The starting design is a nanobody modelled against a HEAT repeat domain-containing protein from Spiralia, meeting it with its three CDR loops and one framework face. Every structure here is computed, and every verdict on binding comes from a prediction of the interface, not a measurement.

Target: MKLKRAQRREPSPENVRPSELPVRQALSLASQTEDIEVVLDLTRHPSPEVRQRALREMCPCRVKTDLSAFWQRVLEMKDDPEARVRQQVAHTLCDGAPNHMEHEVVEVLREFNRDADATVRRMVHKALVSYDRTGRWNVL

Starting design: EVQLVESGGGLVQPGRSLTLSCAASGFTKTLSYMGWYRQAPGKQRELVAAISGGRTSYADSVKGRFTISRDNAKNSIYLQMNSLRPEDTALYYCAATDSSDEEVYWGQGTQVTVSS

Numbering is sequential along each chain, not by an antibody scheme. Binder Tyr33, Tyr37, Ala95, Thr97, Val104 and Trp106 gather around target Pro46, while binder Tyr33, Ala50, Ser52 and Arg55 cover target Pro81. Binder Ser52 also hydrogen-bonds to target Glu82, and binder Arg55 forms a salt bridge with target Asp115. Each trial makes swaps in the best binder so far, called the baseline.

## Trial 1

Q: Would the p.Thr56Tyr + p.Val104Lys variant bind better or worse than the baseline?

A: Far worse, by prediction, and it is dropped. Val104 in CDR3 rests against target Pro46, while Thr56 in CDR2 only grazes target Asp79. The variant cannot be placed reliably. A charged lysine may suit the nonpolar proline ring poorly, though either swap could be responsible.

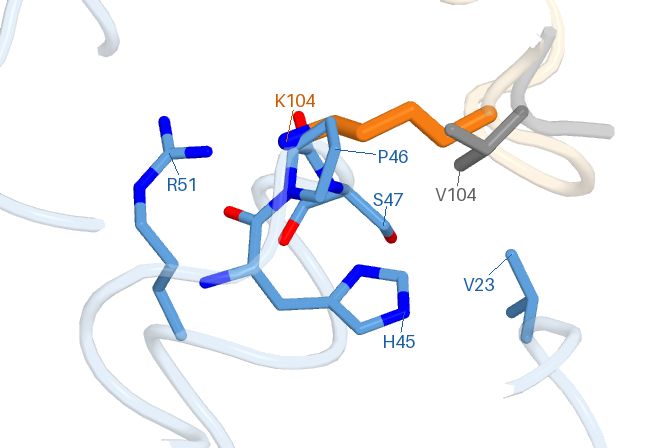
The p.Val104Lys swap is overlaid on the baseline pose near target Pro46 and Ser47, with the old side chain gray, the new one orange and target residues blue. Each close-up shows one of several predicted models, with close polar atoms joined by dashes; the text goes by what most predictions agree on, which may be fewer bonds.

## Trial 2

Q: Does p.Thr28Ile + p.Thr97Val hurt or help binding?

A: It is predicted to help, and both swaps join the baseline. In CDR3, Thr97 touches target Pro46 and Ser47, whereas Val97 meets target Pro48 in a shifted pose. Binder Glu102 gains a salt bridge to target Arg84, and binder Tyr37 loses its hydrogen bond to the target Arg44 backbone. Replacing a hydroxyl with a methyl plausibly suits this proline-rich patch. Binder position 28 makes no lasting contact either way, but may still contribute.

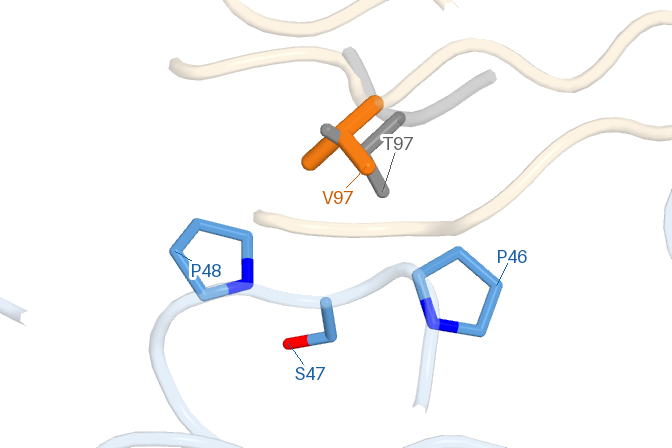
The p.Thr97Val swap sits beside target Pro46, Ser47 and Pro48.

## Trial 3

Q: Would p.Ser52Ile + p.Arg55Lys + p.Ser57Arg count as affinity-maturing?

A: No, predicted affinity erodes sharply, so the baseline stays. The original CDR2 residues all touch target Pro81, and the variant has no dependable pose. Isoleucine cannot supply serine's hydrogen bond to target Glu82, and lysine, though still positive, may reach target Asp115 less well than arginine.

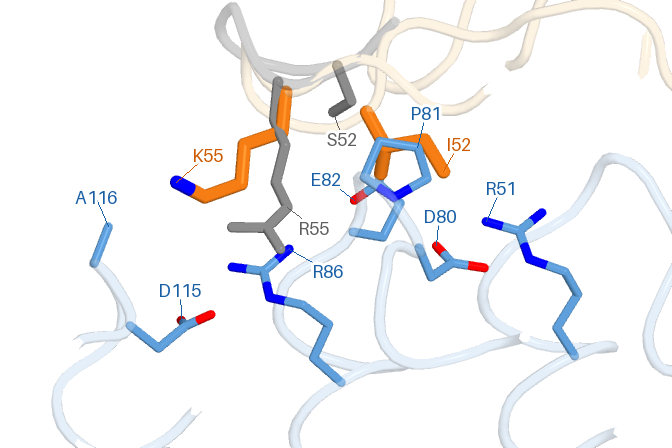
The p.Ser52Ile + p.Arg55Lys swaps are overlaid near target Pro81, Glu82 and Asp115.

## Trial 4

Q: Would p.Tyr33Arg + p.Arg55Val + p.Glu102Lys bind better or worse than the baseline?

A: Much worse in the model, and none is kept. Tyr33 in CDR1 spans target Pro46, Pro81 and Glu82, while binder Arg55 and Glu102 pair with target Asp115 and Arg84, respectively. No clear placement emerges, perhaps because the aromatic ring and these charge pairings go together.

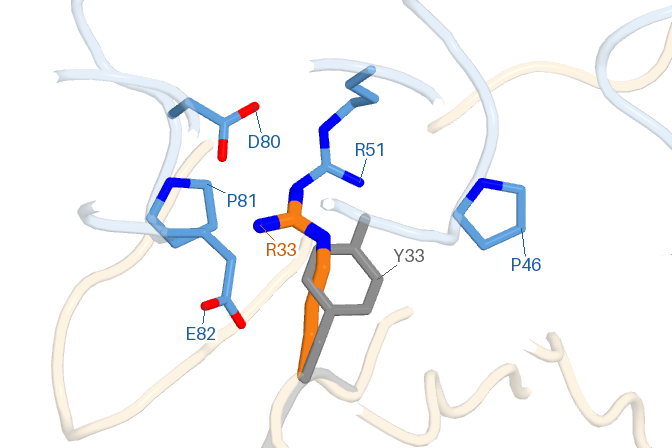
The p.Tyr33Arg swap is overlaid near target Pro46, Pro81 and Glu82.

## Trial 5

Q: Does p.Ser32Val + p.Glu103Leu hurt or help?

A: It hurts predicted binding badly and is discarded. Ser32 in CDR1 just brushes target Glu82, and Glu103 in CDR3 has no stable partner in this baseline. The variant's pose is uncertain, and these sparse contacts do not explain the loss.

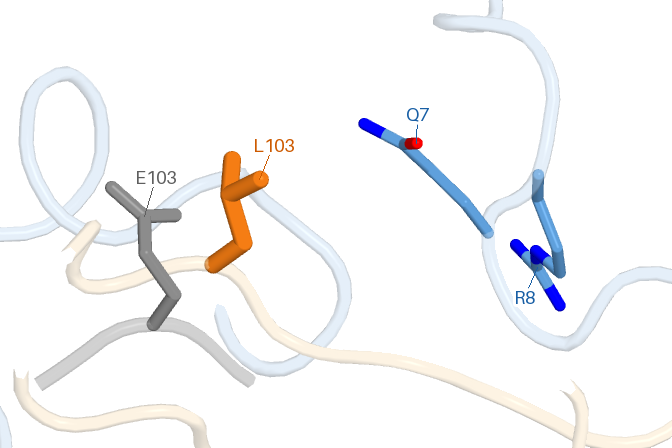
The p.Glu103Leu swap appears with target Gln7 and Arg8.

## Trial 6

Q: Is p.Tyr33Trp + p.Glu103Asp an affinity-maturing change?

A: No, computed affinity falls, and the baseline holds. Trp33 keeps tyrosine's contacts with target Pro46 and Glu82 but trades target Pro81 for Arg51. The pose shifts, moving binder Val97 from target Pro48 to Pro46. Binder position 103 stays unengaged, so the larger ring fitting less well between the prolines is the likelier cause.

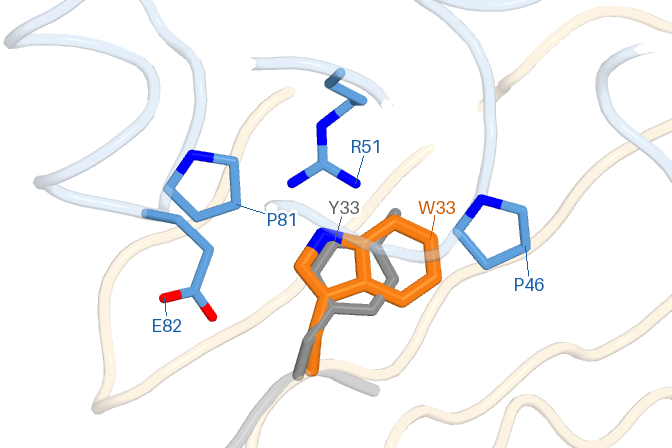
The p.Tyr33Trp swap sits among target Pro46, Arg51, Pro81 and Glu82.

## Trial 7

Q: Would the p.Ser32Gly + p.Ser57Tyr variant bind better or worse than the baseline?

A: Better, by prediction, and both swaps are carried forward. Ser57 in CDR2 touches target Pro81, and Tyr57 extends that contact to target Asp79, plausibly because its broad ring covers more of the loop. Binder Gly32, like the serine, only skims target Glu82. Neither swap can be credited alone.

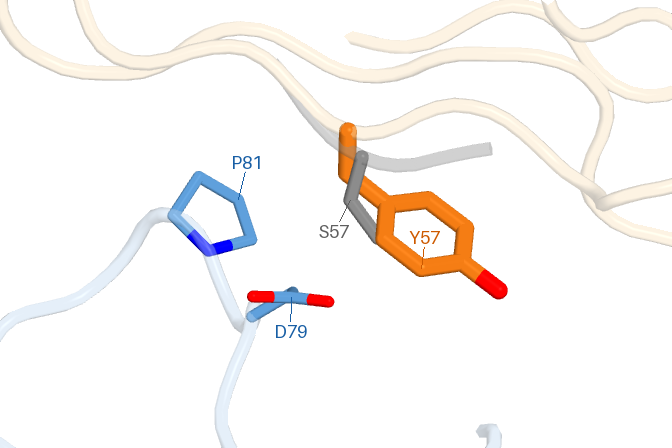
The p.Ser57Tyr swap lies beside target Asp79 and Pro81.

## Trial 8

Q: Does p.Ser52Val + p.Tyr57Arg + p.Glu102His hurt or help binding?

A: It is predicted to hurt greatly and is set aside. Histidine removes a negative binder charge near target Glu49, which might seem useful. But valine lacks the hydroxyl that bonds to target Glu82, and arginine replaces the ring against target Asp79 and Pro81. These CDR2 losses may dominate, though there is no trustworthy pose to check.

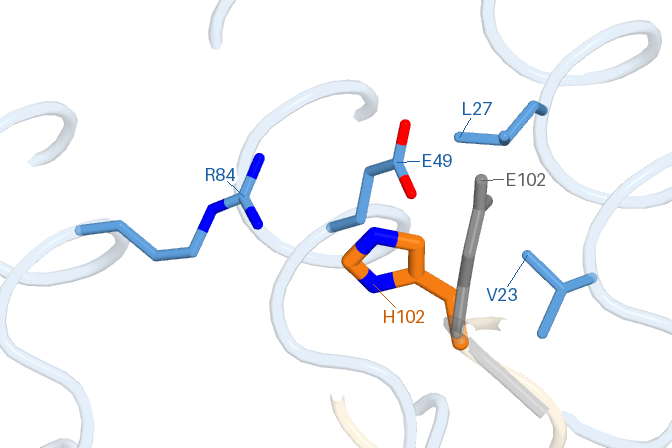
The p.Glu102His swap is overlaid near target Glu49 and Arg84.

## Trial 9

Q: Would p.Tyr57Ser + p.Asp101Gly + p.Glu103Asp mature affinity?

A: No, predicted affinity stays about flat, and the baseline is unchanged. In a shifted pose, Ser57 still touches target Pro81 and hydrogen-bonds to the target Asp79 backbone, perhaps offsetting the lost ring. In CDR3, previously unengaged positions 101 and 103 make only glancing contacts, both with target Val23 and the glycine also with target Ser47 and Glu49.

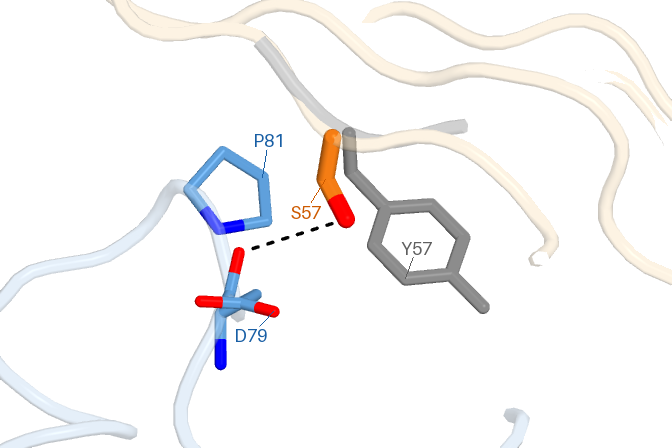
The p.Tyr57Ser swap appears with target Asp79 and Pro81.

## Trial 10

Q: Would p.Arg55Gly + p.Val104Glu bind better or worse than the baseline?

A: Far worse, as modelled, and neither swap stays. Glycine removes the side chain that lies along target Pro81 and pairs with target Asp115. Glutamate puts a charge where valine meets target Pro46 and Ser47. Either could explain why the variant finds no convincing placement.

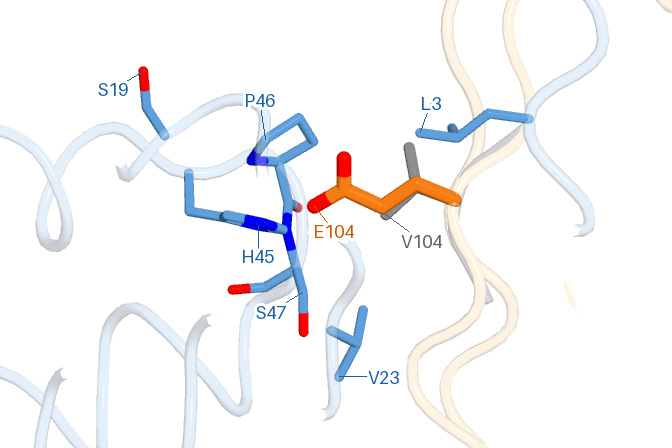
The p.Val104Glu swap is overlaid near target His45, Pro46 and Ser47.

## Trial 11

Q: Does p.Val97Asn + p.Val104Leu hurt or help?

A: It severely hurts predicted binding, so both valines remain. Each touches target Pro46, with binder Val97 also reaching target Pro48 and binder Val104 target Ser47. The new pose is unresolved. Asparagine is polar and leucine is longer than valine, so this patch may prefer compact, nonpolar side chains.

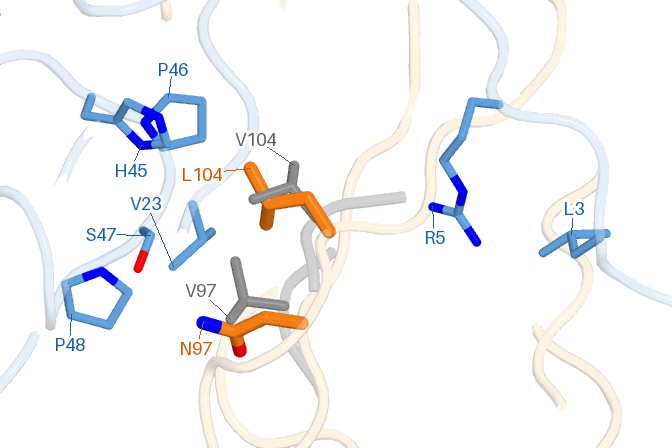
The p.Val97Asn + p.Val104Leu swaps appear with target Pro46, Ser47 and Pro48.

## Trial 12

Q: Is p.Ser52His + p.Thr56Tyr affinity-maturing?

A: No, expected affinity drops steeply, and the pair is dropped. Binder Ser52 fits against target Pro81 and bonds to target Glu82, whereas binder Thr56 hardly reaches target Asp79. Histidine can form hydrogen bonds but may be too bulky here. Without a reliable pose, the tyrosine remains a suspect too.

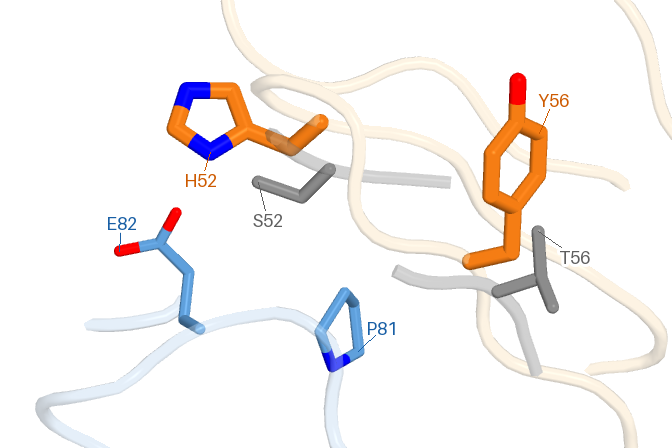
The p.Ser52His + p.Thr56Tyr swaps appear with target Pro81 and Glu82.

## Trial 13

Q: Would p.Gly53Asn + p.Tyr58Ser + p.Asp101Gly bind better or worse than the baseline?

A: Better, according to the prediction, and all three enter the baseline. CDR2 positions 53 and 58 have no persistent target contact before or after, and Gly101 adds only light touches on target Val23, Ser47 and Glu49. Binder Val97 trades target Pro48 for Ser47, and binder Glu102 no longer sits close to target Glu49. Less repulsion between acids may contribute, but the contacts do not settle the cause.

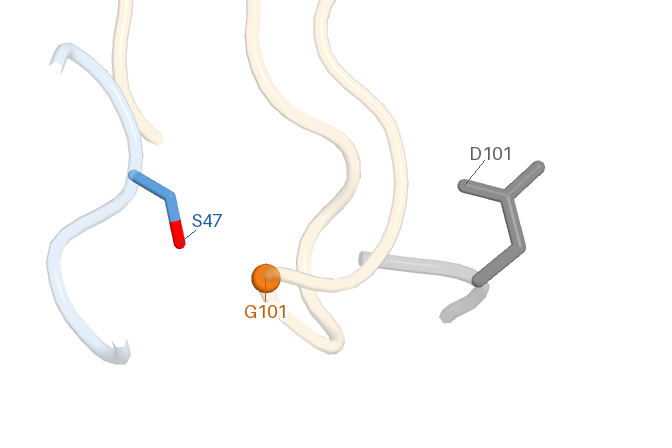
The p.Asp101Gly swap is shown near target Ser47, with the old binder laid onto the new pose.

## Trial 14

Q: Does p.Arg55Gln + p.Ser100Asp hurt or help binding?

A: It hurts a great deal in the model and is not adopted. Gln55 still touches target Pro81 but loses arginine's contact with target Arg86 and its salt bridge to target Asp115. Asp100 loses serine's faint touch on target Glu49. A salt bridge gained between binder Lys63 and target Asp79 does not compensate. Losing arginine probably matters, though extra negative charge in CDR3 may too.

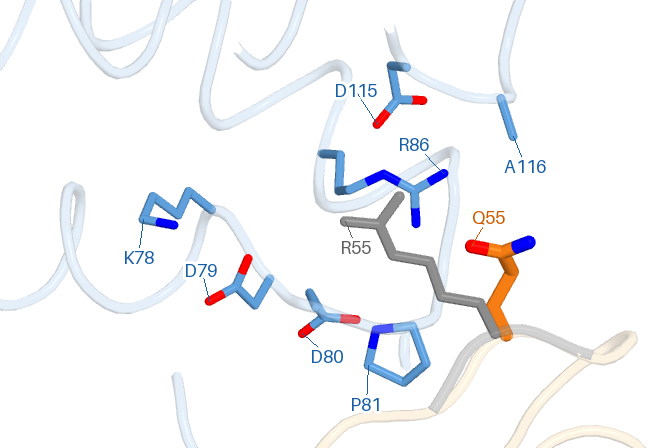
The p.Arg55Gln swap sits near target Pro81, Arg86 and Asp115.

## Trial 15

Q: Would p.Ser52His + p.Ser100Asp + p.Val104Gln count as affinity-maturing?

A: No, modelled affinity erodes heavily, and the baseline stands. Binder Ser100 is peripheral, but histidine replaces the small hydrogen-bond partner of target Glu82, and glutamine brings a polar group to target Pro46. The variant cannot be positioned with confidence, possibly because both patches are disturbed.

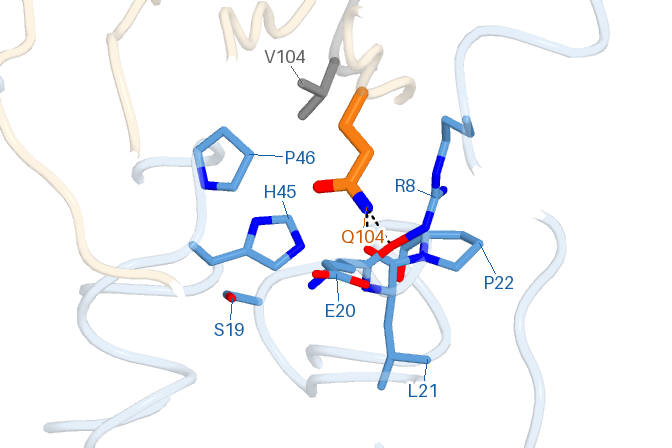
The p.Val104Gln swap appears with target His45 and Pro46.

## Trial 16

Q: Would p.Arg55Phe + p.Glu102Tyr + p.Glu103Phe bind better or worse than the baseline?

A: Much worse, by prediction, and nothing carries forward. The two CDR3 glutamates only graze target Val23, while binder Arg55 pairs with target Asp115. Phenylalanine cannot make that salt bridge, a plausible cause, although the variant yields no firm pose.

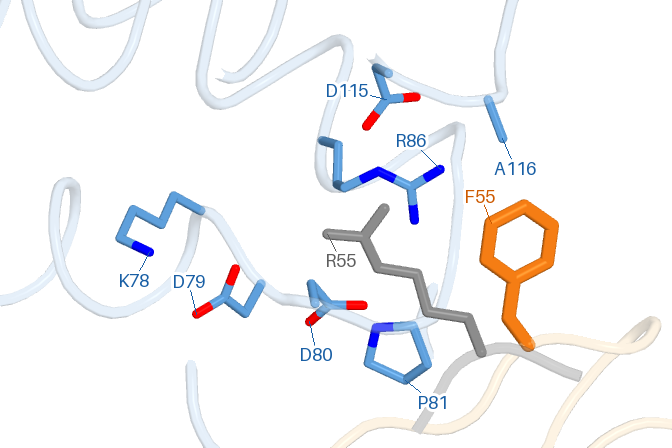
The p.Arg55Phe swap appears with target Pro81, Arg86 and Asp115.

## Trial 17

Q: Does p.Arg55Gln + p.Val97Trp hurt or help?

A: It greatly hurts predicted binding and is not kept. The binder takes a different pose, with Gln55 touching target Glu82 instead of Pro81, Arg86 and Asp115. Where valine meets target Pro46 and Ser47, Trp97 spreads over target Glu20, Pro22, His45 and Pro46 and hydrogen-bonds to the target Leu21 backbone. This wider reach apparently cannot repay the lost CDR2 arrangement.

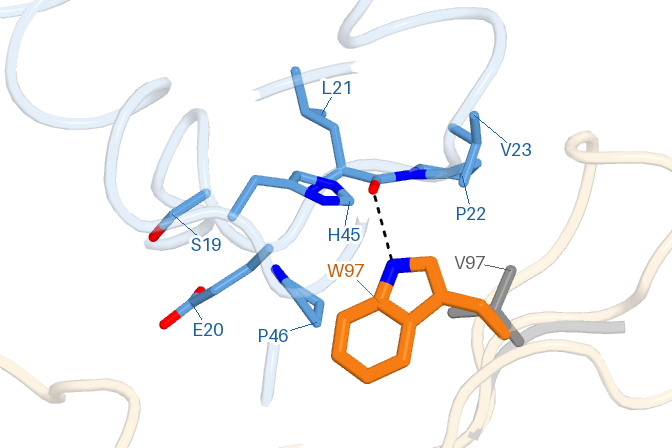
The p.Val97Trp swap is shown near target Glu20, Leu21, Pro22, His45 and Pro46, with the old binder laid onto the new pose.

## What the target favors

The best design comes from trial 13 and is predicted to bind far better than the start, with a confidently modelled interface. It carries p.Thr28Ile + p.Ser32Gly + p.Gly53Asn + p.Ser57Tyr + p.Tyr58Ser + p.Thr97Val + p.Asp101Gly.

Final design: EVQLVESGGGLVQPGRSLTLSCAASGFIKTLGYMGWYRQAPGKQRELVAAISNGRTYSADSVKGRFTISRDNAKNSIYLQMNSLRPEDTALYYCAAVDSSGEEVYWGQGTQVTVSS

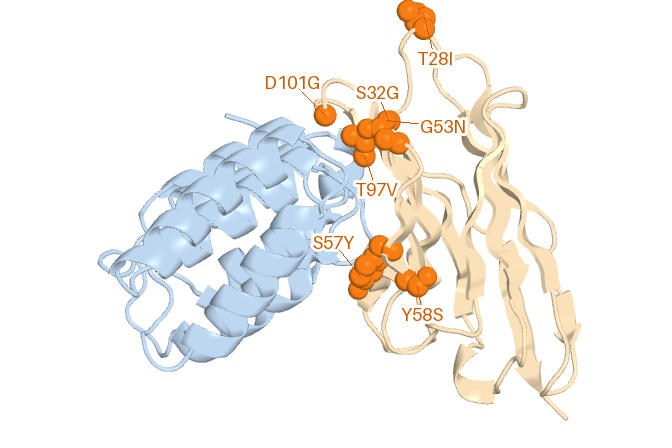
The final complex shows the target in pale blue, the binder in pale orange and side chains that differ from the start as orange spheres.

The predictions favor a binder that covers both of the target's loop prolines, Pro46 and Pro81. Because swaps always come in groups, preferences at single positions are inferences. Around target Pro46, the favored binder has compact valines at 97 and 104, backed by the framework rings of Tyr37 and Trp106. Binder Tyr33 links this patch to target Pro81.

Around target Pro81, the predictions favor a small hydroxyl at binder position 52 for target Glu82, and arginine at binder position 55 for target Asp115, despite the like charge of target Arg86 nearby. Tyrosine suits binder position 57, though serine does about as well in one combination.

The predictions disfavor replacing binder Arg55, even with lysine, enlarging Ser52, or putting arginine at 33 or 57. They also argue against tryptophan at 33 or 97, asparagine at 97, and charged, polar or longer side chains at 104.